# Design review: an antibody Fv against a putative pre-16S rRNA nuclease

The starting design is an antibody Fv that sits across helices, strands and loops of a bacterial putative pre-16S rRNA nuclease. All structures and binding effects described here come from computation, not experiment.

Target: MGRALAIDYGRKRCGVAVTDPARIIASPLLTVPSGELEAFLREYIPQENVTDVIIGYPVTMNNLPSESVKYIDPFIARFRKIFPEIPLHLADERFTSQMALQTMIEGGVSKSGRRDKGMADRISASIILQSWLTGRENKNRN

Starting design: VH: QVQLVQSGAEVKKPGASVKVSCKASGYTFKFFAAHWVRQAPGQGLEWMGYILAVDGETKYNEKFKGKATMTSDTSASTAYMELSSLRSDDTAVYYCARSSPHSLFYMAYWGQGTTVTVSS VL: DIVMTQSPSTLSASVGDRVTITCKASQSIIRFLAWYQQKPGKAPKLLISDASTLESGVPSRFSGSGSGTEFTLTISSLQPDDFATYFCQQDFLFIATFGQGTKLEIK

Backbone model:
């Protein structure tokens, strides 16, 4: 079974999380400048046998398109061209930043540590990935 | 094959500084964290911090802030760790390690270690 | 700060024995725990990630278990190559902390 990889896509930087090969645990992996993401994926995906990719897709609480859509949609189109054999799943990310903050608080991360944007991006990617894993497990039952 | 080759042993006097190198091969250096771990004689392992070259992020164990400075040269695939104002209790083996493909903090690949001896 | 406490500090055993080493965390780290083996004069070697995932090339006689605050490393049938020092390491919240180590000695 191949790994699943999730992306919290941002204008300047992206958080990345991956699973183990058995897809039991989603772990934060790195934060990468958005201009470096394709180069990272071209190397990592074949090297680590990634077989599903999940990307957070922003929808505002007011049902209006987020400004982030202008950056994410071109990447989605590009990804599908580069990796046509790899499913790209869109995930609702409306609450992932709140959940990432809460995860850090519950883990005892200091107030100054919780302002670490790279950490927050990676944790948000892990939340996206764990939510996707949970959703697939539910579909595979009854 | 992933390899990490560290610079050779150093003998220094108190008050001096030392810079240890860790040359990486077999992977794209900037995409994986380079960690530094110290082990004093007869003691356990202490995580010192990491550098992640793709975004320039460094993170230090609070104990080593002001003592250690971590840098890298991506074009040479080399991580560096400099220790300043050396004291006799800085005598240790210093390891570099690369993060695992799975997680930032699991250290899957290790250098051979560099012995730094501080004596008067 | 998360404190990792290993027990025992030293363990004497014979080839063929089943041995168990325990690691306790001062707060829950979920399953974010690794085990390392270190032989004298050598760098540590990663054995187990995420409490129970065996790393590539590690013999199947090694296993890990636990979650929350209590974790174990088990060697089902001790071999001569297994006499070493073992460290646990947590990575919860992006700070790595090692336990103090357990030295496994030949009896």
């Amino acid at each position: 079974m191949g790994r699943a990889l999730a992306i919290d896509y941002g204008r300047k930087r992206c958080g990345v999380a991956v699973t183990d090969p058995a897809r039991i645990i989603a772990s934060p992996l790195l934060t990468v400048p958005s201009g470096e993401l394709e180069a990272f994926l071209r190397e990592y995906i074949p090297q680590e046998n990634v077989t599903d990719v999940i990307i957070g897709y922003p929808v505002t609480m007011n049902n209006l398109p987020s400004e982030s859509v202008k950056y994410i949609d071109p990447f989605i189109a590009r990804f599908r061209k580069i990796f046509p054999e790899i499913p790209l799943h869109l995930a609702d990310e409306r609450f992932t930043s709140q959940m990432a903050l809460q995860t850090m608080i519950e883990g005892g991360v200091s107030k100054s540590g919780r302002r670490d944007k790279g950490m927050a991006d990676r944790i948000s990617a892990s939340i996206i990935l764990q939510s996707w894993l949970t959703g697939r497990e539910n579909k595979n039952r009854n | 094959q992933v390899q990490l080759v560290q610079s050779g042993a150093e003998v220094k006097k108190p008050g001096a500084s030392v810079k240890v190198s860790c040359k990486a091969s077999g992977y794209t250096f900037k995409f994986f964290a380079a960690h530094w771990v110290r082990q004093a004689p007869g003691q356990g392992l202490e995580w010192m911090g990491y550098i992640l070259a793709v975004d320039g992020e460094t993170k230090y164990n609070e104990k080593f802030k002001g003592k250690a400075t971590m840098t890298s040269d991506t074009s040479a695939s080399t991580a560096y760790m400099e220790l300043s104002s050396l004291r006799s209790d800085d005598t240790a083996v210093y390891y570099c390690a690369r993060s695992s493909p799975h997680s930032l903090f699991y250290m899957a690949y290790w250098g051979q270690g560099t012995t730094v001896t501080v004596s008067s | 700060d998360i404190v990792m406490t290993q027990s025992p500090s030293t363990l004497s055993a014979s080839v063929g024995d089943r041995v168990t080493i325990t690691c306790k965390a001062s707060q829950s780290i979920i399953r974010f725990l690794a085990w390392y083996q270190q032989k004298p004069g050598k760098a540590p070697k990663l054995l187990i990630s995420d409490a129970s995932t065996l790393e590539s090339g590690v013999p199947s006689r090694f296993s890990g278990s636990g979650s929350g605050t209590e974790f174990t490393l088990t060697i089902s049938s001790l071999q001569p190559d297994d006499f070493a020092t073992y460290f646990c390491q947590q990575d919860f919240l992006f700070i790595a902390t090692f336990g103090q180590g357990t030295k496994l000695e030949i009896k």

Numbering is sequential along each chain. Binder residues are marked VH or VL, and unmarked residues belong to the target.

CDR-H1 lies along a helix, where VH Thr28 hydrogen-bonds to Glu43, VH Lys30 forms a salt bridge with Glu36, and VH Phe31 rests on Ala39 and Phe40. CDR-H2 covers the strand from Leu30 to Pro33 and pairs VH Glu57 with Arg122. CDR-H3 reaches Asp20, Tyr44 and Glu48. The light chain meets Ile25, Pro28 and the surface around Gly107 and Met119.

Each variant is compared with the baseline, the best design up to that point.

## 1. VH H102W

Judged against the baseline, VH H102W confers diminished predicted binding. The CDR-H3 histidine lies against Asp20 in a target loop, whereas tryptophan leans on Arg3 instead. The larger ring may fit poorly beside Asp20, with the new contact failing to compensate. Histidine stays.

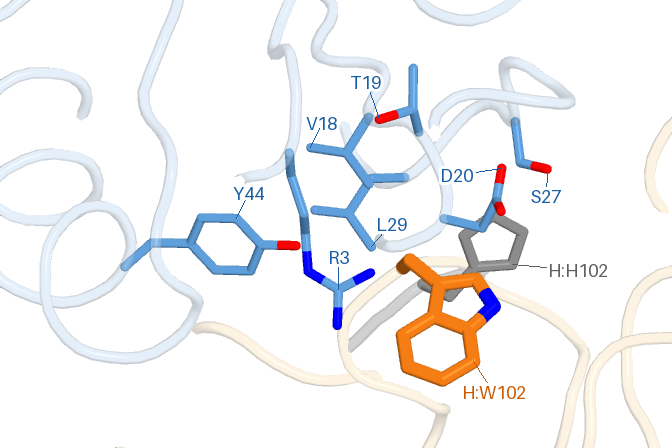
VH H102W near Arg3 and Asp20, with the old side chain gray, the new one orange and target residues blue. Dashes in these pictures mark polar contacts in a single prediction; a bond that most other predictions lack is treated as absent in the text.

## 2. VL F94M

Were the binder to take on VL F94M, the expected result would be little change in binding. In CDR-L3, phenylalanine touches Pro28, Met119 and Ile123. Methionine keeps Pro28 and Met119 and trades Ile123 for Arg122, while VH Thr28 loses its backbone hydrogen bond to Glu43. One hydrophobic side chain appears to stand in for the other, and the mutation is not adopted.

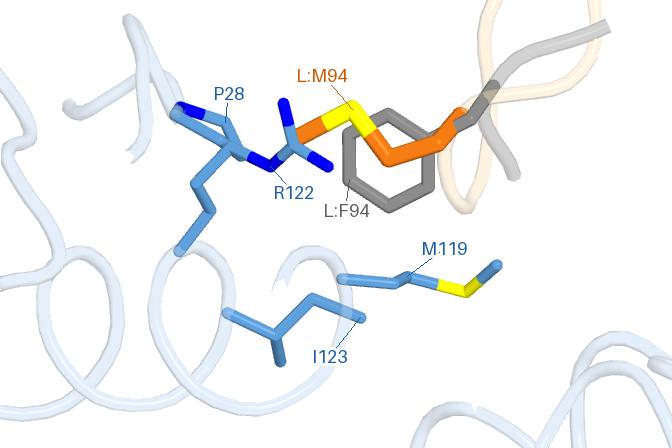
VL F94M beside Pro28, Met119, Arg122 and Ile123.

## 3. VL F94Q

Predicted binding after VL F94Q is improved. Glutamine gives up the ring's contacts with Pro28, Met119 and Ile123 without settling on a partner in this model, and the VH Thr28 backbone bond to Glu43 also goes. These contacts do not explain the gain, though a polar amide may suit the site better than hydrophobic phenylalanine or methionine. This variant becomes the baseline.

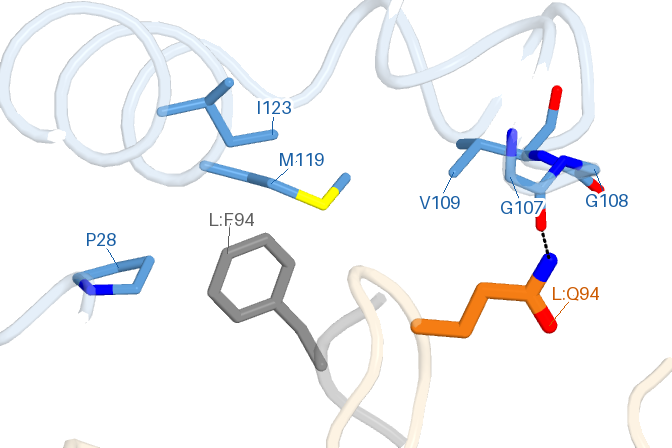
VL F94Q with Pro28, Val109, Met119 and Ile123.

## 4. VH H102R

The VH H102R mutation seems to do next to nothing to computed binding. Arginine keeps histidine's contact with Asp20, adds Thr19, and hydrogen-bonds to the backbone of Val18 and Ile25. It also brings its positive charge close to Arg3. Elsewhere, VL Asp50 nears the like-charged Asp20, VL Gln27 loses its bond to Gly107, and VL Leu93 leaves Ile123. Gains and costs plausibly cancel, and histidine is retained.

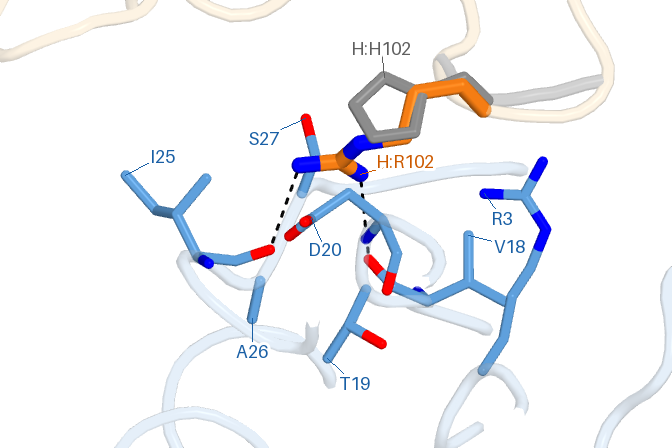
VH H102R among Arg3, Val18, Thr19, Asp20 and Ile25.

## 5. VH P101F

Modelled binding under VH P101F is severely impaired. The CDR-H3 proline rests against Glu48 and hydrogen-bonds through its backbone to Tyr44. Phenylalanine preserves both interactions and adds packing against Tyr44 and Gln47. VH Thr28 also gains contact with Glu43, while VL Leu93 loses Ile123. So large a drop is not evident from the contacts, but the ring may be too bulky for this polar spot. The baseline stands.

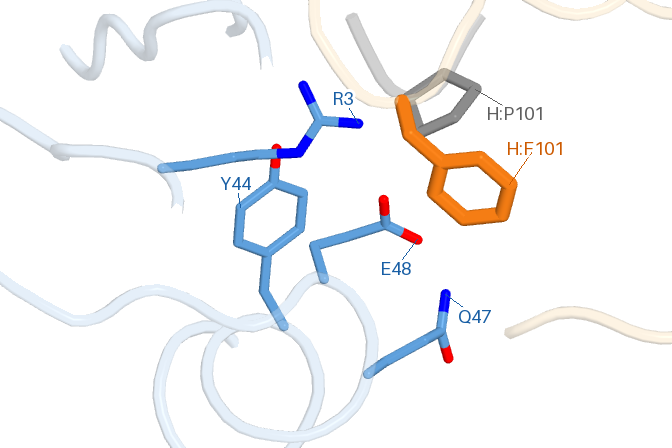
VH P101F next to Tyr44, Gln47 and Glu48.

## 6. VL F32H

Set against the baseline, the VL F32H variant is predicted to bind tighter. Both rings sit against Ile25 from CDR-L1, and the only other difference is that VL Leu93 loses contact with Ile123, so the contacts offer no clear cause. A smaller, more polar ring may cover Ile25 while better tolerating nearby backbone or water. The mutation joins VL F94Q in the baseline.

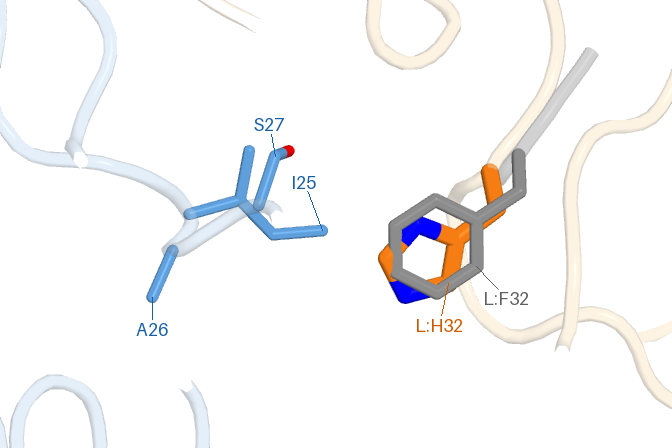
VL F32H alongside Ile25, Ala26 and Ser27.

## 7. VH Y50R

Relative to the baseline, VH Y50R confers greatly diminished predicted binding. The CDR-H2 tyrosine hydrogen-bonds to Arg122, and arginine replaces that bond with a close approach of positive charges. VH Val54 and VH Asp55 both come away from Pro33. VL Gln94, which bonds to the Met119 backbone in the current baseline, loses that link. Repulsion from Arg122 probably unsettles the neighboring loops, and tyrosine is kept.

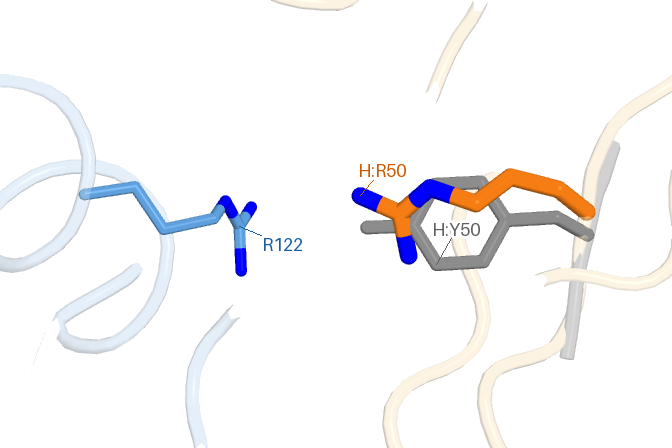
VH Y50R facing Arg122.

## 8. VH T28I, VL Q27N and VL Q94W

Were the binder to take on VH T28I, VL Q27N and VL Q94W, the predicted result would be a large loss of binding. In the baseline, VH Thr28 hydrogen-bonds to Glu43, VL Gln27 in CDR-L1 grazes Glu106 and Gly107, and VL Gln94 bonds to Arg122 and the Met119 backbone.

The variant cannot be placed reliably on the target, so its contacts are unknown. Isoleucine lacks threonine's hydroxyl, asparagine shortens the reach, and tryptophan adds considerable bulk. Any of these could contribute, and none is carried forward.

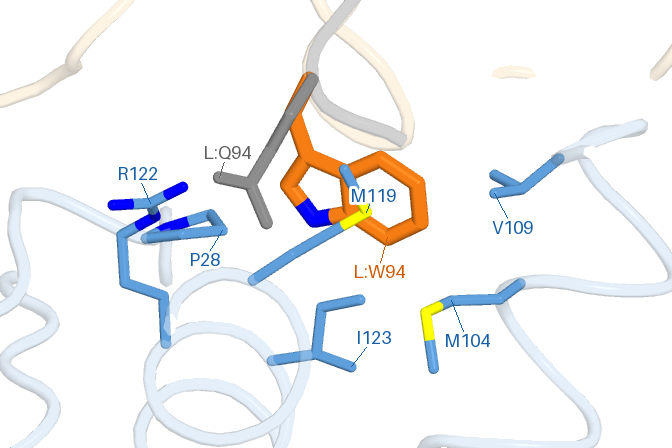
VL Q94W with Pro28, Met104, Met119 and Arg122.

## 9. VH D55N, VH P101S and VL L93I

After VH D55N, VH P101S and VL L93I, computed binding is improved. In CDR-H2, VH Asn55 keeps aspartate's contact with Pro33 and adds a hydrogen bond to the Thr31 backbone. VH Ser101 retains the backbone bond to Tyr44 and gains a hydrogen bond to Glu48. In CDR-L3, VL Ile93 covers Thr103, Met104, Gly107 and Val109, just as leucine does.

VH His102 also regains Asp20, while VL Gln94 loses its bond to Met119. The new hydrogen-bond donors are a plausible source of the gain, but no mutation is tested alone. All three enter the baseline.

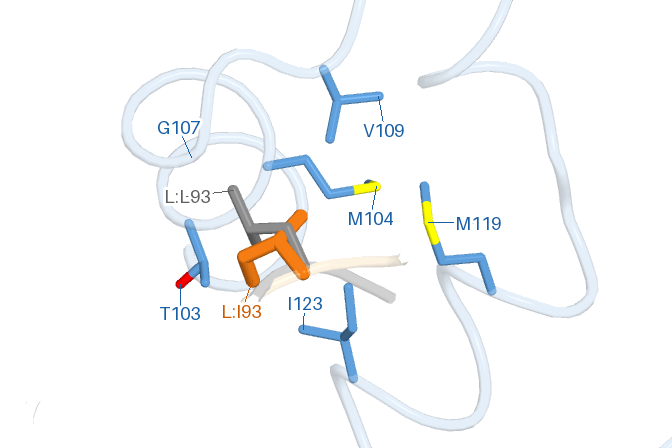
VL L93I against Thr103, Met104, Gly107 and Val109.

## 10. VH K30H, VH S103K and VL D50S

Together, VH K30H, VH S103K and VL D50S seem to hurt predicted binding badly. VH His30 only brushes Glu36, where lysine makes a salt bridge. In CDR-H3, VH Lys103 presses on Ser27, where serine skims the strand from Ser27 to Leu29. In CDR-L2, VL Ser50 removes the like charge near Asp20 but gives up most of the contact with Ile25.

VH His102 also shifts from Asp20 to Arg3, VL Arg31 leaves Ile24, and VL Phe92 meets Gly107. The lost salt bridge and crowding at the strand are possible causes that cannot be separated here. The baseline is unchanged.

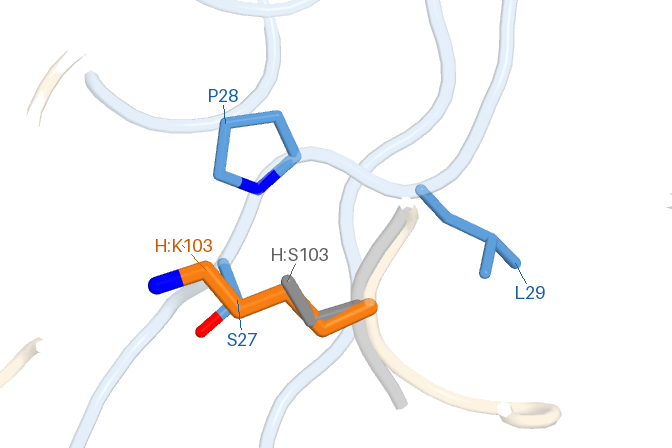
VH S103K over Ser27, Pro28 and Leu29.

## 11. VH L52F

Predicted binding under VH L52F is preserved. The CDR-H2 leucine makes only glancing contact with Leu30 and Thr31, while phenylalanine settles against Leu30. Fuller hydrophobic contact here apparently adds little, and leucine stays.

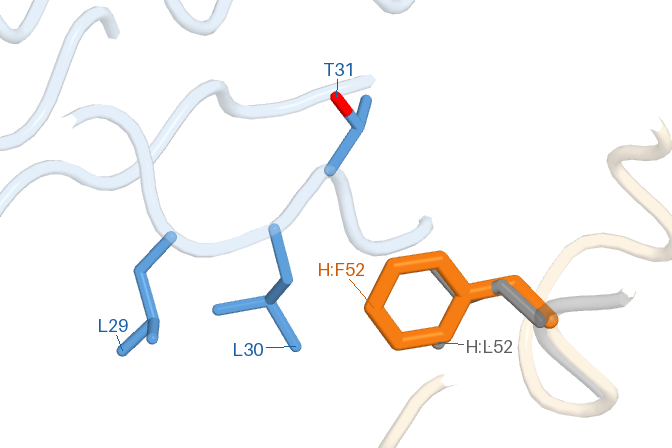
VH L52F beside Leu29, Leu30 and Thr31.

## 12. VH S101T

The VH S101T variant and the baseline are expected to bind about equally. Threonine keeps serine's hydrogen bonds to Tyr44 and Glu48 and adds packing against Tyr44, while VL Phe92 picks up Gly107. The site seems to have room for an extra methyl group, though it gains nothing evident from it. Serine remains.

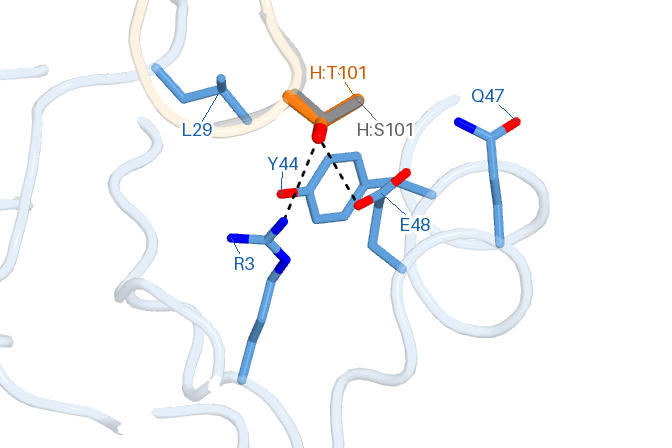
VH S101T near Tyr44, Gln47 and Glu48.

## 13. VH E57K, VH H102L and VL Q94F

Compared with the baseline, VH E57K, VH H102L and VL Q94F confer sharply diminished modelled binding. The charge reversal in CDR-H2 removes an unfavorable approach to Asp116 but also the salt bridge to Arg122, and lysine finds no lasting partner. VH Leu102 touches Arg3 and Asp20 rather than Thr19 and Asp20. VL Phe94 extends beyond Met119 to Thr103, Met104 and Ile123.

VH Ser101 gains packing against Tyr44, but VH Asn55 leaves Pro33 and VH Leu104 loses its backbone hydrogen bond with Pro28. The broken salt bridge may matter, as may undoing the earlier VL F94Q, but their shares are unknown. None of the mutations is kept.

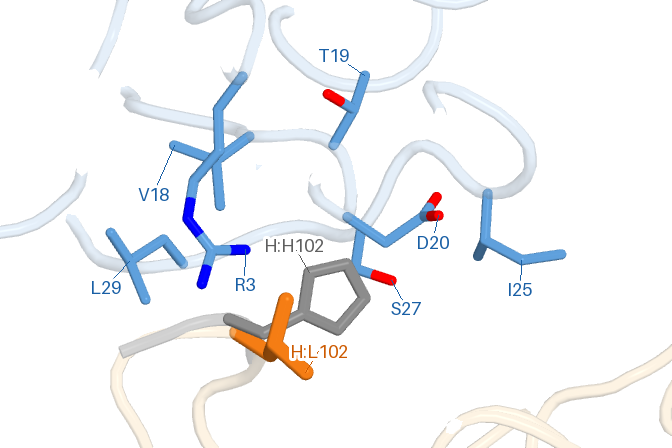
VH H102L among Arg3, Thr19 and Asp20.

## 14. VL T53S

With VL T53S, the computed result is essentially no change in binding. The CDR-L2 threonine is just within reach of Asp20, and serine makes no consistent contact. The position is probably too peripheral for the methyl group to matter, and threonine stays.

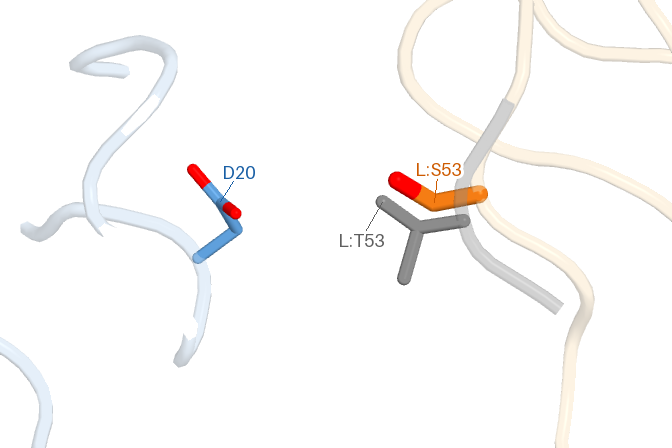
VL T53S near Asp20.

## The resulting design

The best design is variant 9, which carries VH D55N, VH P101S, VL F32H, VL L93I and VL F94Q. It is predicted to bind far better than the start, and its interface is modelled with confidence.

Final design: VH: QVQLVQSGAEVKKPGASVKVSCKASGYTFKFFAAHWVRQAPGQGLEWMGYILAVNGETKYNEKFKGKATMTSDTSASTAYMELSSLRSDDTAVYYCARSSSHSLFYMAYWGQGTTVTVSS VL: DIVMTQSPSTLSASVGDRVTITCKASQSIIRHLAWYQQKPGKAPKLLISDASTLESGVPSRFSGSGSGTEFTLTISSLQPDDFATYFCQQDFIQIATFGQGTKLEIK

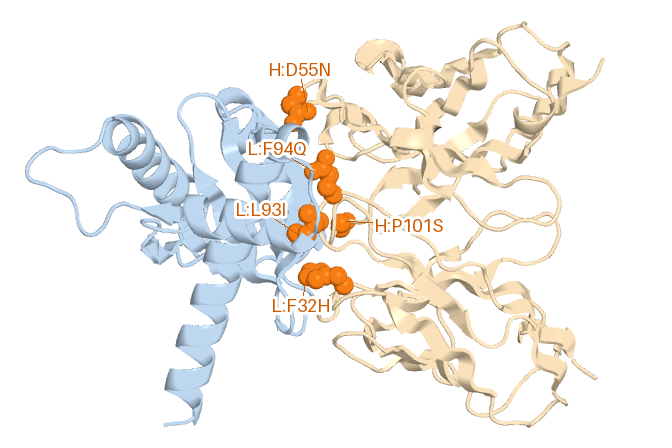
The whole final complex, with the target pale blue, the binder pale orange and side chains that differ from the start as orange spheres.

## What the target wants from a binder

The predictions favor complementary partners for the target's charged side chains: VH Tyr50 and VH Glu57 at Arg122, VH Lys30 at Glu36, and VH Thr28 at Glu43. Of these, only VH Tyr50 is tested alone, so the case for the others rests on contacts and combined mutations.

They also favor modest polar side chains, namely glutamine at VL 94, histidine at VL 32, and serine or threonine at VH 101 beside Glu48. Along the target strand, the best model has VH Asn55 and VH Leu104 bonding to backbone. Hydrophobic contact comes from VH Phe31, VH Val54 and VL Ile93. There is latitude for histidine or arginine at VH 102, leucine or phenylalanine at VH 52, and threonine or serine at VL 53.

The predictions disfavor positive charge next to Arg122 and bulky aromatics in this stretch of CDR-H3, specifically phenylalanine at VH 101 and tryptophan at VH 102. Added contact alone is a poor guide on this surface, where matching charge, polarity and size appears to count for more.